# Side-chain swaps in a minibinder against a DUF3168 protein

A protein surface that mixes nonpolar side chains with polar and charged groups poses a problem of balance: covering the former is favorable, but stripping water from the latter has a cost. The target here, a DUF3168 domain-containing protein from Comamonadaceae, presented such a surface across its helices and adjoining loops.

Target sequence: MSLEADFTQLIMMLCPRITPDVADVGTQTPYVIWEQVGGTSLRFLDGTAADKRRAEIQFTVWHTTRGAANALMLQIEDLLCTSTATLQAQPLGGLGAGFDDADELKGAVMSFSIWGAR

The starting design was a 72-residue minibinder: SNPKLSSSSDREEAREFVYSMMKKYPFLRDLYKNGKVELLKAVLSNNLAQQGFDPSDEVLDEIIEKVYEELQ

Here is the predicted structure of the unmutated complex.
């Protein structure tokens, strides 16, 4: 199972609506989007791939109020960082804010360095 | 979703669902054991809502305590 599948399964326990990059039109709030913004591939000296890699993933929670967006993102942070069976996550800074003028949604943004399965 | 359970049958169904969740996912039991009760309740509330249940805080606390003891 890839690290993307692993963090998706964890986050679905808090919010069932999580997709990469963009949400479908009409998605009910709250929903979570994620985007890979960096990472590291690991190879051995003989050129073979390691079974693990590191991805830098940005998550955005979209919700109707600032408080609700922030609260869900902080729960996601706590869940990702305490659930170490399949991946290890560390925040890359703190909570950020977004705003969607078209739908008047509030975004809570946080990026993580996630070490997990290739 | 309804903020309160309306019958004892609904409460027992919610309890059975919580039991199956905490049995299936060991990390949920670990959340309770390690004092992360509010995070555990957030997870369980989300999943209960998908099943059509919305127990009060007090009912959910009682269910979690009983289920955790049963699974020891």
């Amino acid at each position: 199972m890839s690290l993307e599948a692993d963090f998706t399964q964890l986050i679905m326990m808090l919010c069932p609506r999580i997709t990469p990059d963009v949400a479908d039109v009409g998605t009910q709030t709250p929903y979570v989007i994620w985007e890979q913004v960096g990472g590291t591939s690991l190879r051995f000296l003989d050129g073979t791939a390691a079974d693990k890699r590191r991805a830098e993933i940005q998550f955005t929670v979209w919700h109707t109020t600032r408080g609700a967006a922030n609260a869900l993102m902080l729960q996601i942070e706590d869940l990702l960082c305490t659930s170490t069976a399949t991946l290890q996550a560390q925040p890359l800074g703190g909570l950020g804010a977004g705003f969607d003028d078209a739908d008047e949604l509030k975004g809570a943004v946080m990026s993580f360095s996630i070490w997990g399965a290739r | 979703s309804n903020p309160k359970l309306s019958s004892s049958s609904d409460r027992e169904e919610a309890r059975e669902f919580v039991y199956s969740m905490m049995k299936k996912y060991p990390f949920l039991r670990d959340l309770y054991k390690n004092g992360k009760v509010e995070l555990l309740k957030a997870v369980l509330s989300n999943n209960l809502a998908q099943q059509g249940f919305d127990p009060s805080d007090e009912v959910l606390d009682e269910i979690i305590e009983k289920v955790y003891e049963e699974l020891q």

All structures and outcomes were computed, and none of these binders was made or assayed. In each trial, a script applied swaps to the best design so far, called the parent sequence. Swaps always refer to binder positions.

## Trial 1: Y25K, K36E, V43I

The first trial changed two loop residues, Tyr25 and Lys36, and Val43 in helix 3. Their contacts were unknown because the starting design could not be placed reliably on the target. The variant ranked lower and was dropped. It had no dependable placement either, so contacts could not explain the decline.

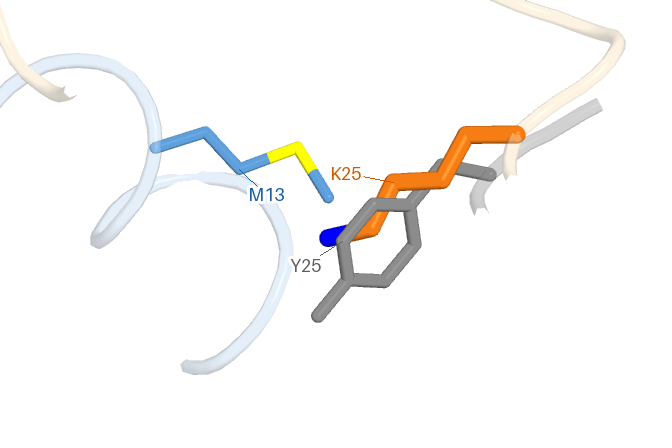
Y25K is shown near target Met13, with the old side chain in gray, the new one in orange and the target in blue. Only one of the repeated predictions is pictured each time, with dashes for its possible hydrogen bonds; the text goes by what most predictions agree on, which may be fewer bonds.

## Trial 2: V43I, N47T

Val43 and Asn47, a turn apart on helix 3, had no assignable contacts in the starting design. Swapping both was predicted to stabilize the complex, and this variant became the parent sequence. A defined interface emerged, with Ile43 against target Met13 and Leu14, and Thr47 against Met13. Isoleucine adds a carbon, while threonine offers a methyl group that asparagine lacks. Together they probably made this helical face a better match for the nonpolar patch, though neither could be credited alone.

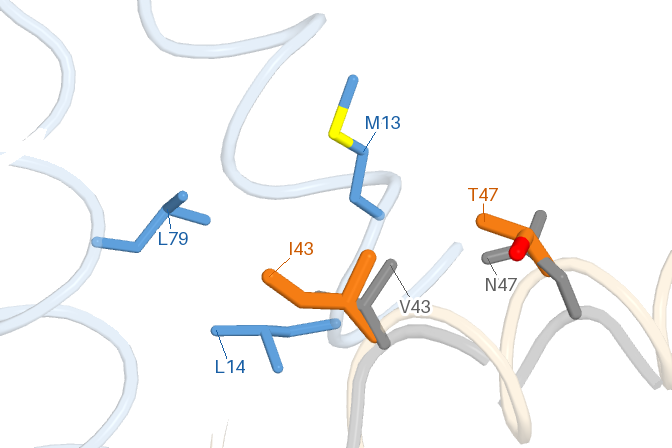
V43I and N47T are shown with target Met13, Leu14 and Leu79.

## Trial 3: L31F, L39N, I43V

Leu31 in helix 2 only grazed target Thr82. On helix 3, Leu39 lay against target Leu14, Gln75 and Asp78, and Ile43 against Met13 and Leu14. The triple swap ranked lower, and the binder's position became uncertain. A polar amide at 39 and a shorter side chain at 43 may both have thinned the nonpolar cover over target Leu14.

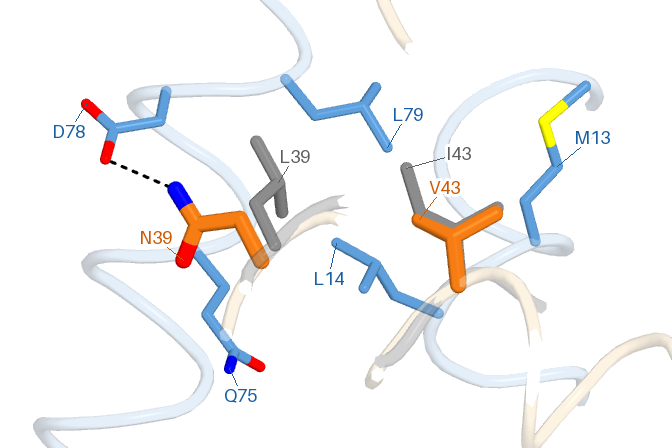
L39N and I43V appear beside target Met13, Leu14, Gln75, Asp78 and Leu79.

## Trial 4: K36E, I43M, T47M

Lys36 formed a salt bridge with target Asp78, while Ile43 and Thr47 shared target Met13, with Ile43 also reaching Leu14. Replacing them was predicted to destabilize the complex greatly. No clear binding mode remained. Glutamate would have set one negative charge against another, and two long, flexible methionines may have fitted less well than the compact branched residues.

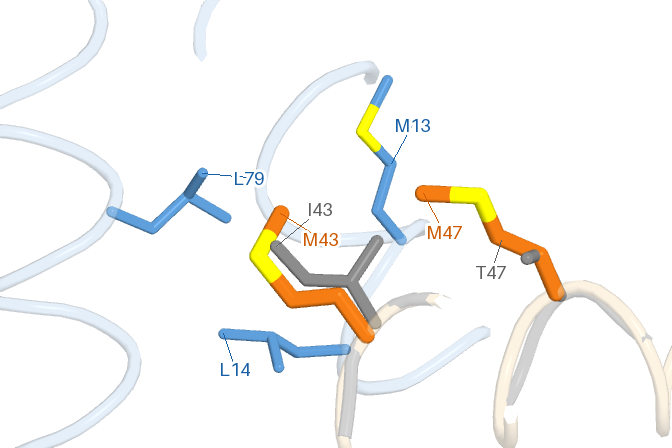
I43M and T47M are overlaid on the parent's pose near target Met13, Leu14 and Leu79.

## Trial 5: Y25G, L39K, T47L

These swaps replaced Tyr25 and Thr47, both resting on target Met13, and Leu39, which met target Leu14, Gln75 and Asp78. The result ranked far lower, with no trustworthy interface to inspect. Glycine removed an aromatic ring and probably loosened the loop. Lysine brought a charge toward target Leu14, a likely cost even with Asp78 nearby, and leucine may have crowded position 47.

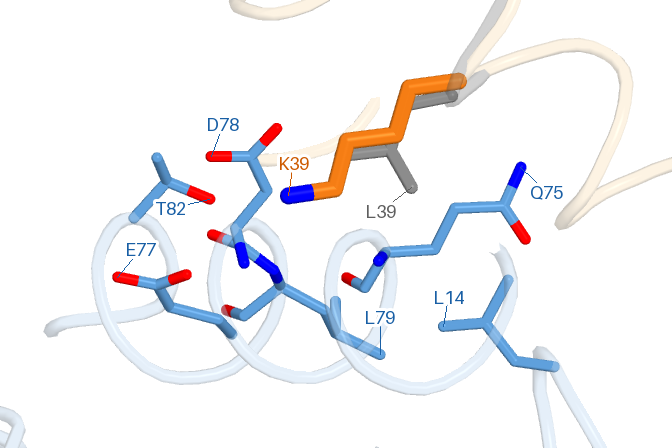
L39K is laid onto the parent's pose among target Leu14, Gln75, Asp78 and Leu79.

## Trial 6: Y25F, F27W, L39K

Phe27 in helix 2 sat against target Leu10 and Leu79. It was enlarged, while Tyr25, beside target Met13, lost its hydroxyl and Leu39, beside target Leu14, again became lysine. A large destabilization was predicted, and the binder could no longer be located with confidence. The indole may have been too bulky, although L39K, shared with the previous trial, could have accounted for much of the loss.

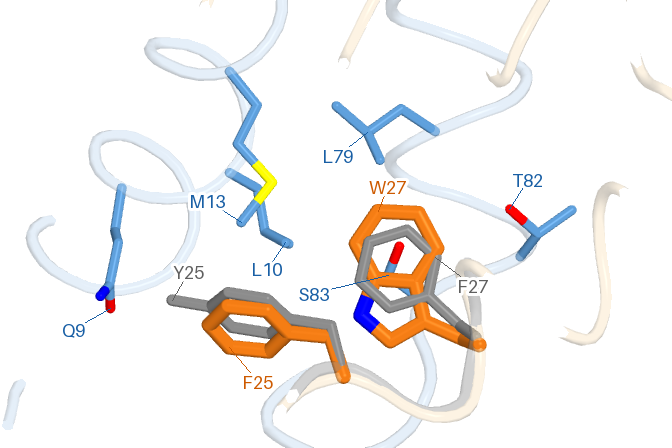
F27W and Y25F are superimposed on the parent's pose with target Leu10, Met13 and Leu79.

## Trial 7: Y25K, F27R, L31Y

Basic residues replaced Tyr25, on target Met13, and Phe27, on target Leu10 and Leu79. Leu31, at the edge of target Thr82, became tyrosine. This design ranked far below the parent sequence, and its contacts could not be resolved. The likely difficulty was that two rings suited to methionine and leucine had given way to charges that prefer water.

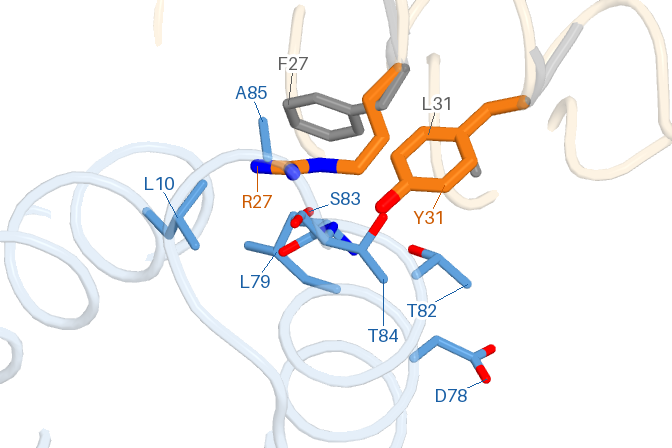
F27R and L31Y are mapped onto the parent's pose near target Leu10, Leu79, Thr82 and Ser83.

## Trial 8: Y25M, Q50Y

Tyr25 leaned on target Met13, and Gln50 in helix 3 made a hydrogen bond to the backbone of target Met12. The two swaps were predicted to destabilize the complex and left its geometry in doubt. Methionine kept position 25 nonpolar but lacked the flat face of a ring, while a rigid tyrosine may have been awkward so near the target backbone.

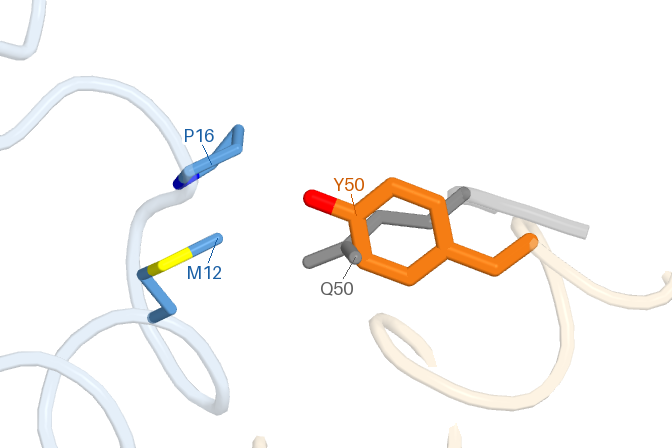
Q50Y is shown beside target Met12 and Pro16.

## Trial 9: L39M, A42Y, Q50W

All three swaps fell on helix 3. Leu39 contacted target Leu14, Gln75 and Asp78, Ala42 brushed target Met13, Leu14 and Gln75, and Gln50 bonded to the target's Met12 backbone. The variant ranked far lower and found no well-defined position. Two large rings, one replacing a mere methyl group, may have held the helix away from the surface.

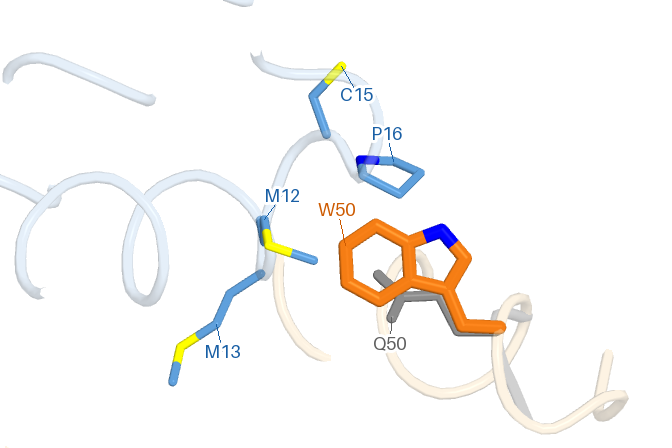
Q50W is overlaid on the parent's pose with target Met12, Met13, Cys15 and Pro16.

## Trial 10: S6L, Y19R

Neither Ser6 in the N-terminal loop nor Tyr19 in helix 1 made lasting contact with the target. The ranking was essentially unchanged by these swaps, so the parent sequence was kept. Leu6 and Arg19 also stayed clear of the target, which may explain why such different chemistry had so little net effect.

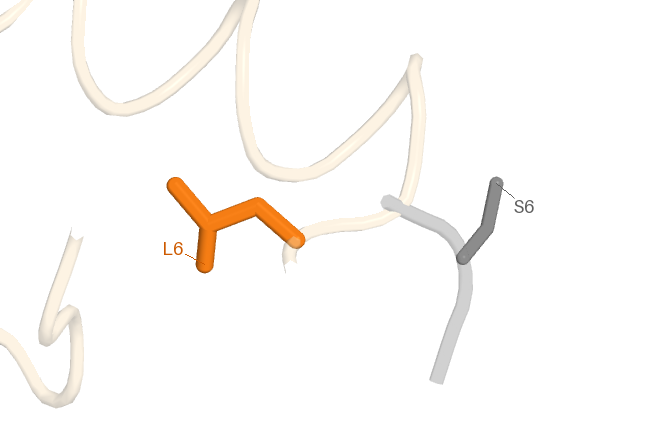
S6L is shown with the old binder laid onto the new pose and no target residue close enough to draw.

## Trial 11: S6L, S20D

S6L was next paired with a swap at Ser20 in helix 1, another serine without a steady target partner. This variant ranked about level with the parent sequence and was not retained. Neither new residue engaged the target, suggesting that extra nonpolar bulk and a negative charge were tolerated at these outlying positions.

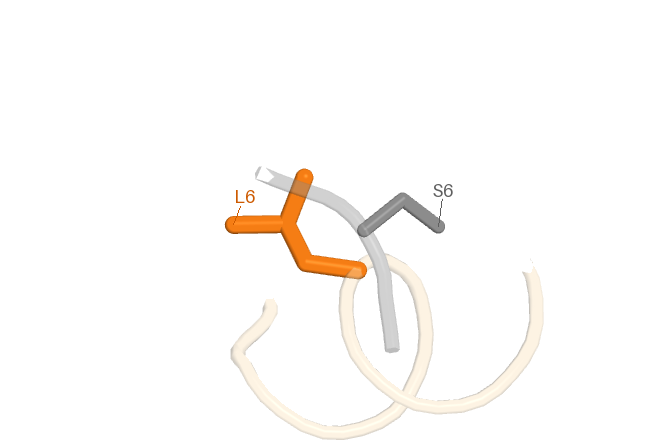
S6L appears with no target residue in range.

## Trial 12: L44F, A49G, V59S

Leu44 and Ala49 in helix 3 and Val59 in helix 4 had no persistent target contacts. The variant ranked higher, and all three swaps were carried forward. The new residues remained off the interface, and binder Gln50 lost its hydrogen bond to the backbone of target Met12, so that bond appeared dispensable. The contacts did not explain the gain; a shift in how the binder's own helices packed was one possibility.

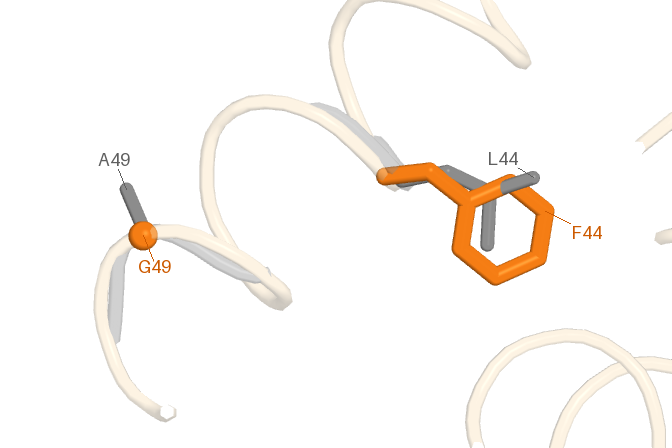
L44F and A49G are shown with no target residue near enough to include.

## Trial 13: F27L, K36H, N46F

In the new parent sequence, Phe27 touched target Leu10, Met13, Leu79 and Ser83, and Lys36 paired with target Asp78. Asn46 in helix 3 hydrogen-bonded to the backbone of target Met12 and Met13 while nestling against Met13 and Leu14. Swapping all three was predicted to be strongly destabilizing, and no reliable arrangement survived. Each swap could have contributed: leucine offers less surface, histidine is mostly neutral, and a phenyl ring cannot replace an amide's hydrogen bonds.

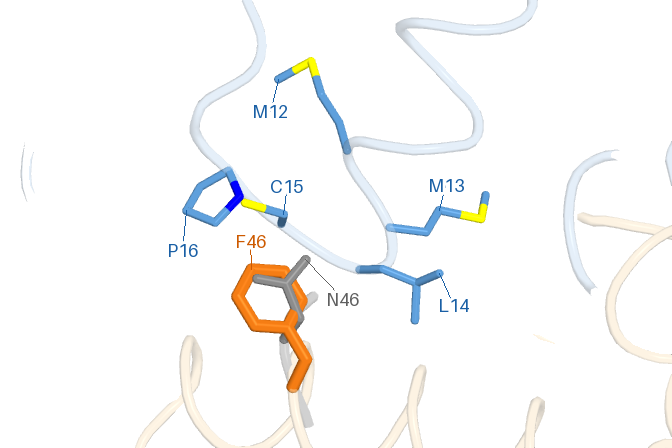
N46F is shown against target Met12, Met13, Leu14, Cys15 and Pro16.

## Trial 14: M21V, K36R, L39R

Met21 in helix 1 skimmed target Met13, Lys36 bridged to target Asp78, and Leu39 covered target Leu14, Gln75 and Asp78. With these swapped, the design ranked far lower and its docking was ambiguous. Arginine preserved the charge at 36 but introduced a bulky cation at 39, making the latter the more plausible culprit, although the trial did not separate the swaps.

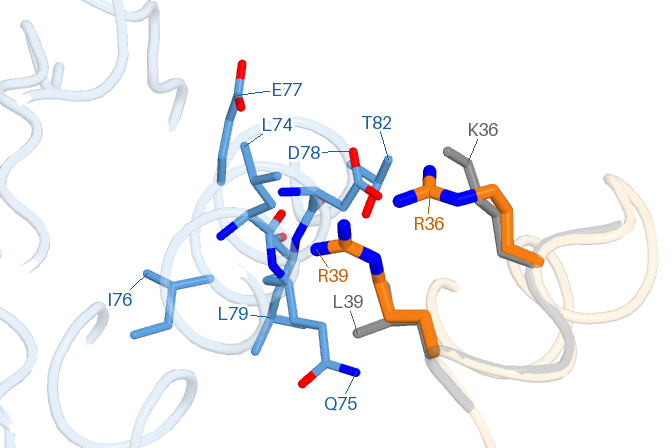
L39R and K36R are laid onto the parent's pose near target Gln75, Glu77, Asp78 and Leu79.

## Trial 15: F27Y, K36Y, L39F

New aromatic side chains replaced Phe27, by target Leu10 and Leu79, Lys36, by target Asp78, and Leu39, by target Leu14 and Gln75. The prediction was a severe destabilization, without a credible bound structure. Tyrosine could not supply the salt bridge at 36, its hydroxyl at 27 may have been costly to bury, and phenylalanine may have overfilled the space at 39.

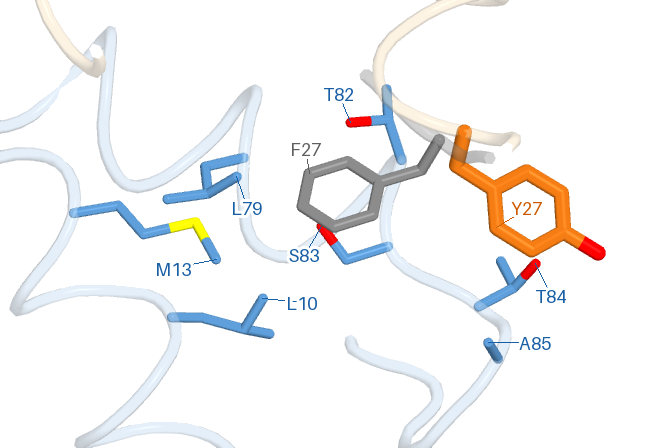
F27Y is superimposed on the parent's pose among target Leu10, Met13, Leu79 and Ser83.

## Trial 16: P3Y, Y19R

Pro3 in the N-terminal loop and Tyr19 in helix 1 both lacked consistent target contacts. Their replacement was predicted to stabilize the complex, and both swaps joined the parent sequence. Neither Tyr3 nor Arg19 settled on the target, leaving the gain unexplained by contacts. Y19R had made little difference alongside S6L, which hinted at a role for P3Y, but that comparison involved a different parent.

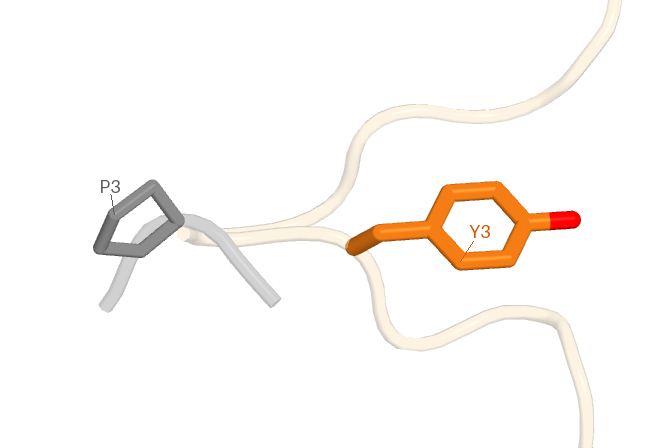
P3Y is shown with the old binder overlaid on the new pose and no target residue in range.

## Trial 17: K36R, F53I

Lys36 still held its salt bridge to target Asp78, whereas the loop residue Phe53 had no regular target partner. The pair of swaps ranked lower. Arg36 maintained the salt bridge and Ile53 stayed off the target, so the contacts offered no clear cause. Arginine's different geometry may have suited the site less well, or losing the ring at 53 may have disturbed the binder's fold.

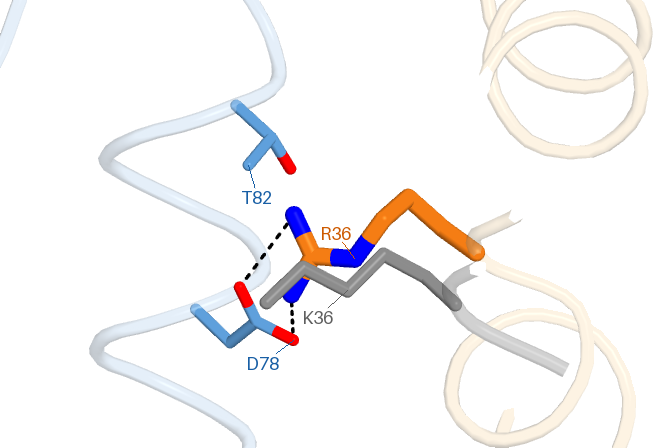
K36R is shown with target Asp78 and Thr82.

## Trial 18: Y25D, Q50Y

Tyr25 lay on target Met13, while Gln50 now made only glancing contact with target Met12 and Pro16. This variant ranked far beneath the parent sequence and could not be positioned reliably. The drop exceeded that seen when Q50Y accompanied Y25M, consistent with a carboxylate being a poorer neighbor than methionine for target Met13, although the parents differed.

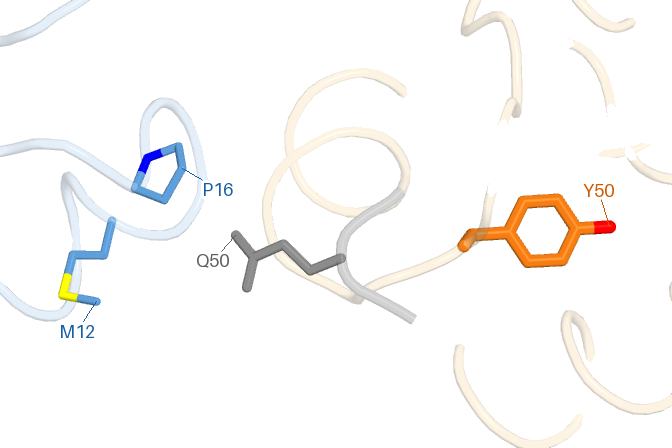
Q50Y is mapped onto the parent's pose beside target Met12 and Pro16.

## Trial 19: F27H, L39I, N46Q

Phe27 spanned target Leu10, Met13, Leu79 and Ser83, and Leu39 now reached target Leu79 as well as Leu14, Gln75 and Asp78. Asn46 retained its bonds to the backbone of target Met12 and Met13. Exchanging them for related residues was predicted to destabilize the complex sharply, and the interface became indeterminate. Histidine is more polar, isoleucine branches earlier and glutamine is longer, so at least one position probably required a close match in polarity or shape.

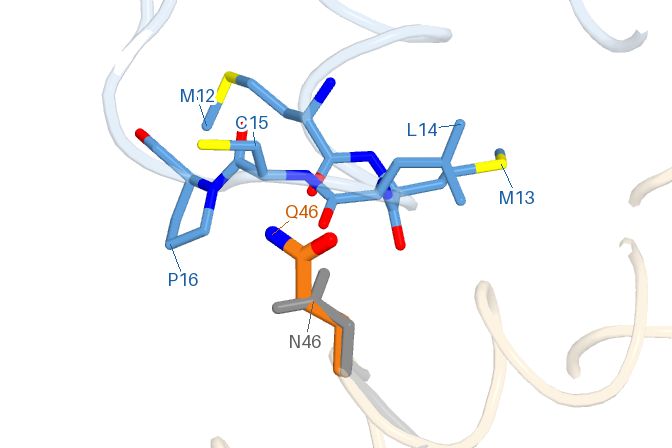
N46Q is overlaid on the parent's pose near target Met12, Met13 and Leu14.

## The resulting design

The best design came from trial 16 and carried P3Y, Y19R, V43I, L44F, N47T, A49G and V59S. It ranked far higher than the start, and its interface was predicted with moderate confidence.

Final sequence: SNYKLSSSSDREEAREFVRSMMKKYPFLRDLYKNGKVELLKAIFSNTLGQQGFDPSDESLDEIIEKVYEELQ

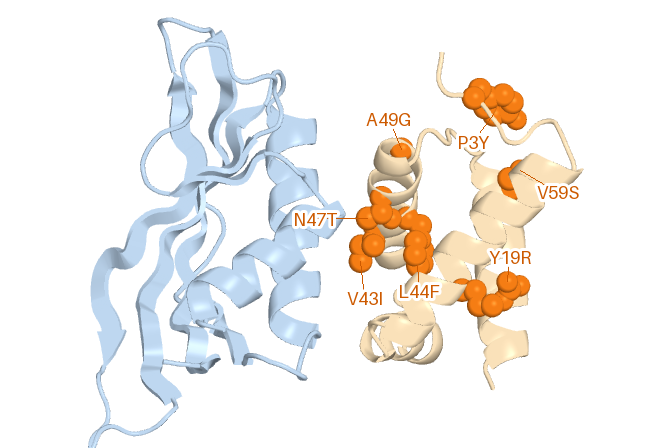
The whole final complex shows the target in pale blue, the binder in pale orange and the side chains that differ from the start as orange spheres.

## What this target wants from a binder

The predictions favored closely fitted nonpolar cover over target Leu10, Met13, Leu14 and Leu79. On the binder, that meant tyrosine at 25 against Met13, phenylalanine at 27 across Leu10, Met13 and Leu79, and leucine at 39 against Leu14 and the helix bearing Gln75 and Leu79. Compact, branched Ile43 and Thr47 completed the cover around target Met13. Two polar contacts accompanied this packing: the positive charge of Lys36 met target Asp78, and the short amide of Asn46 bonded to the backbone of target Met12 and Met13.

The predictions disfavored designs with charges at binder positions 25, 27 or 39, no positive charge at 36, longer side chains at 43, 46 or 47, or large rings at 42 or 50. Even conservative swaps at the interface appeared in lower-ranked designs, whereas two of the gains came from positions outside it. Because every trial combined swaps, these preferences were inferred from groups of changes. Overall, the predictions favored preserving this interface once it had formed and varying the scaffold around it.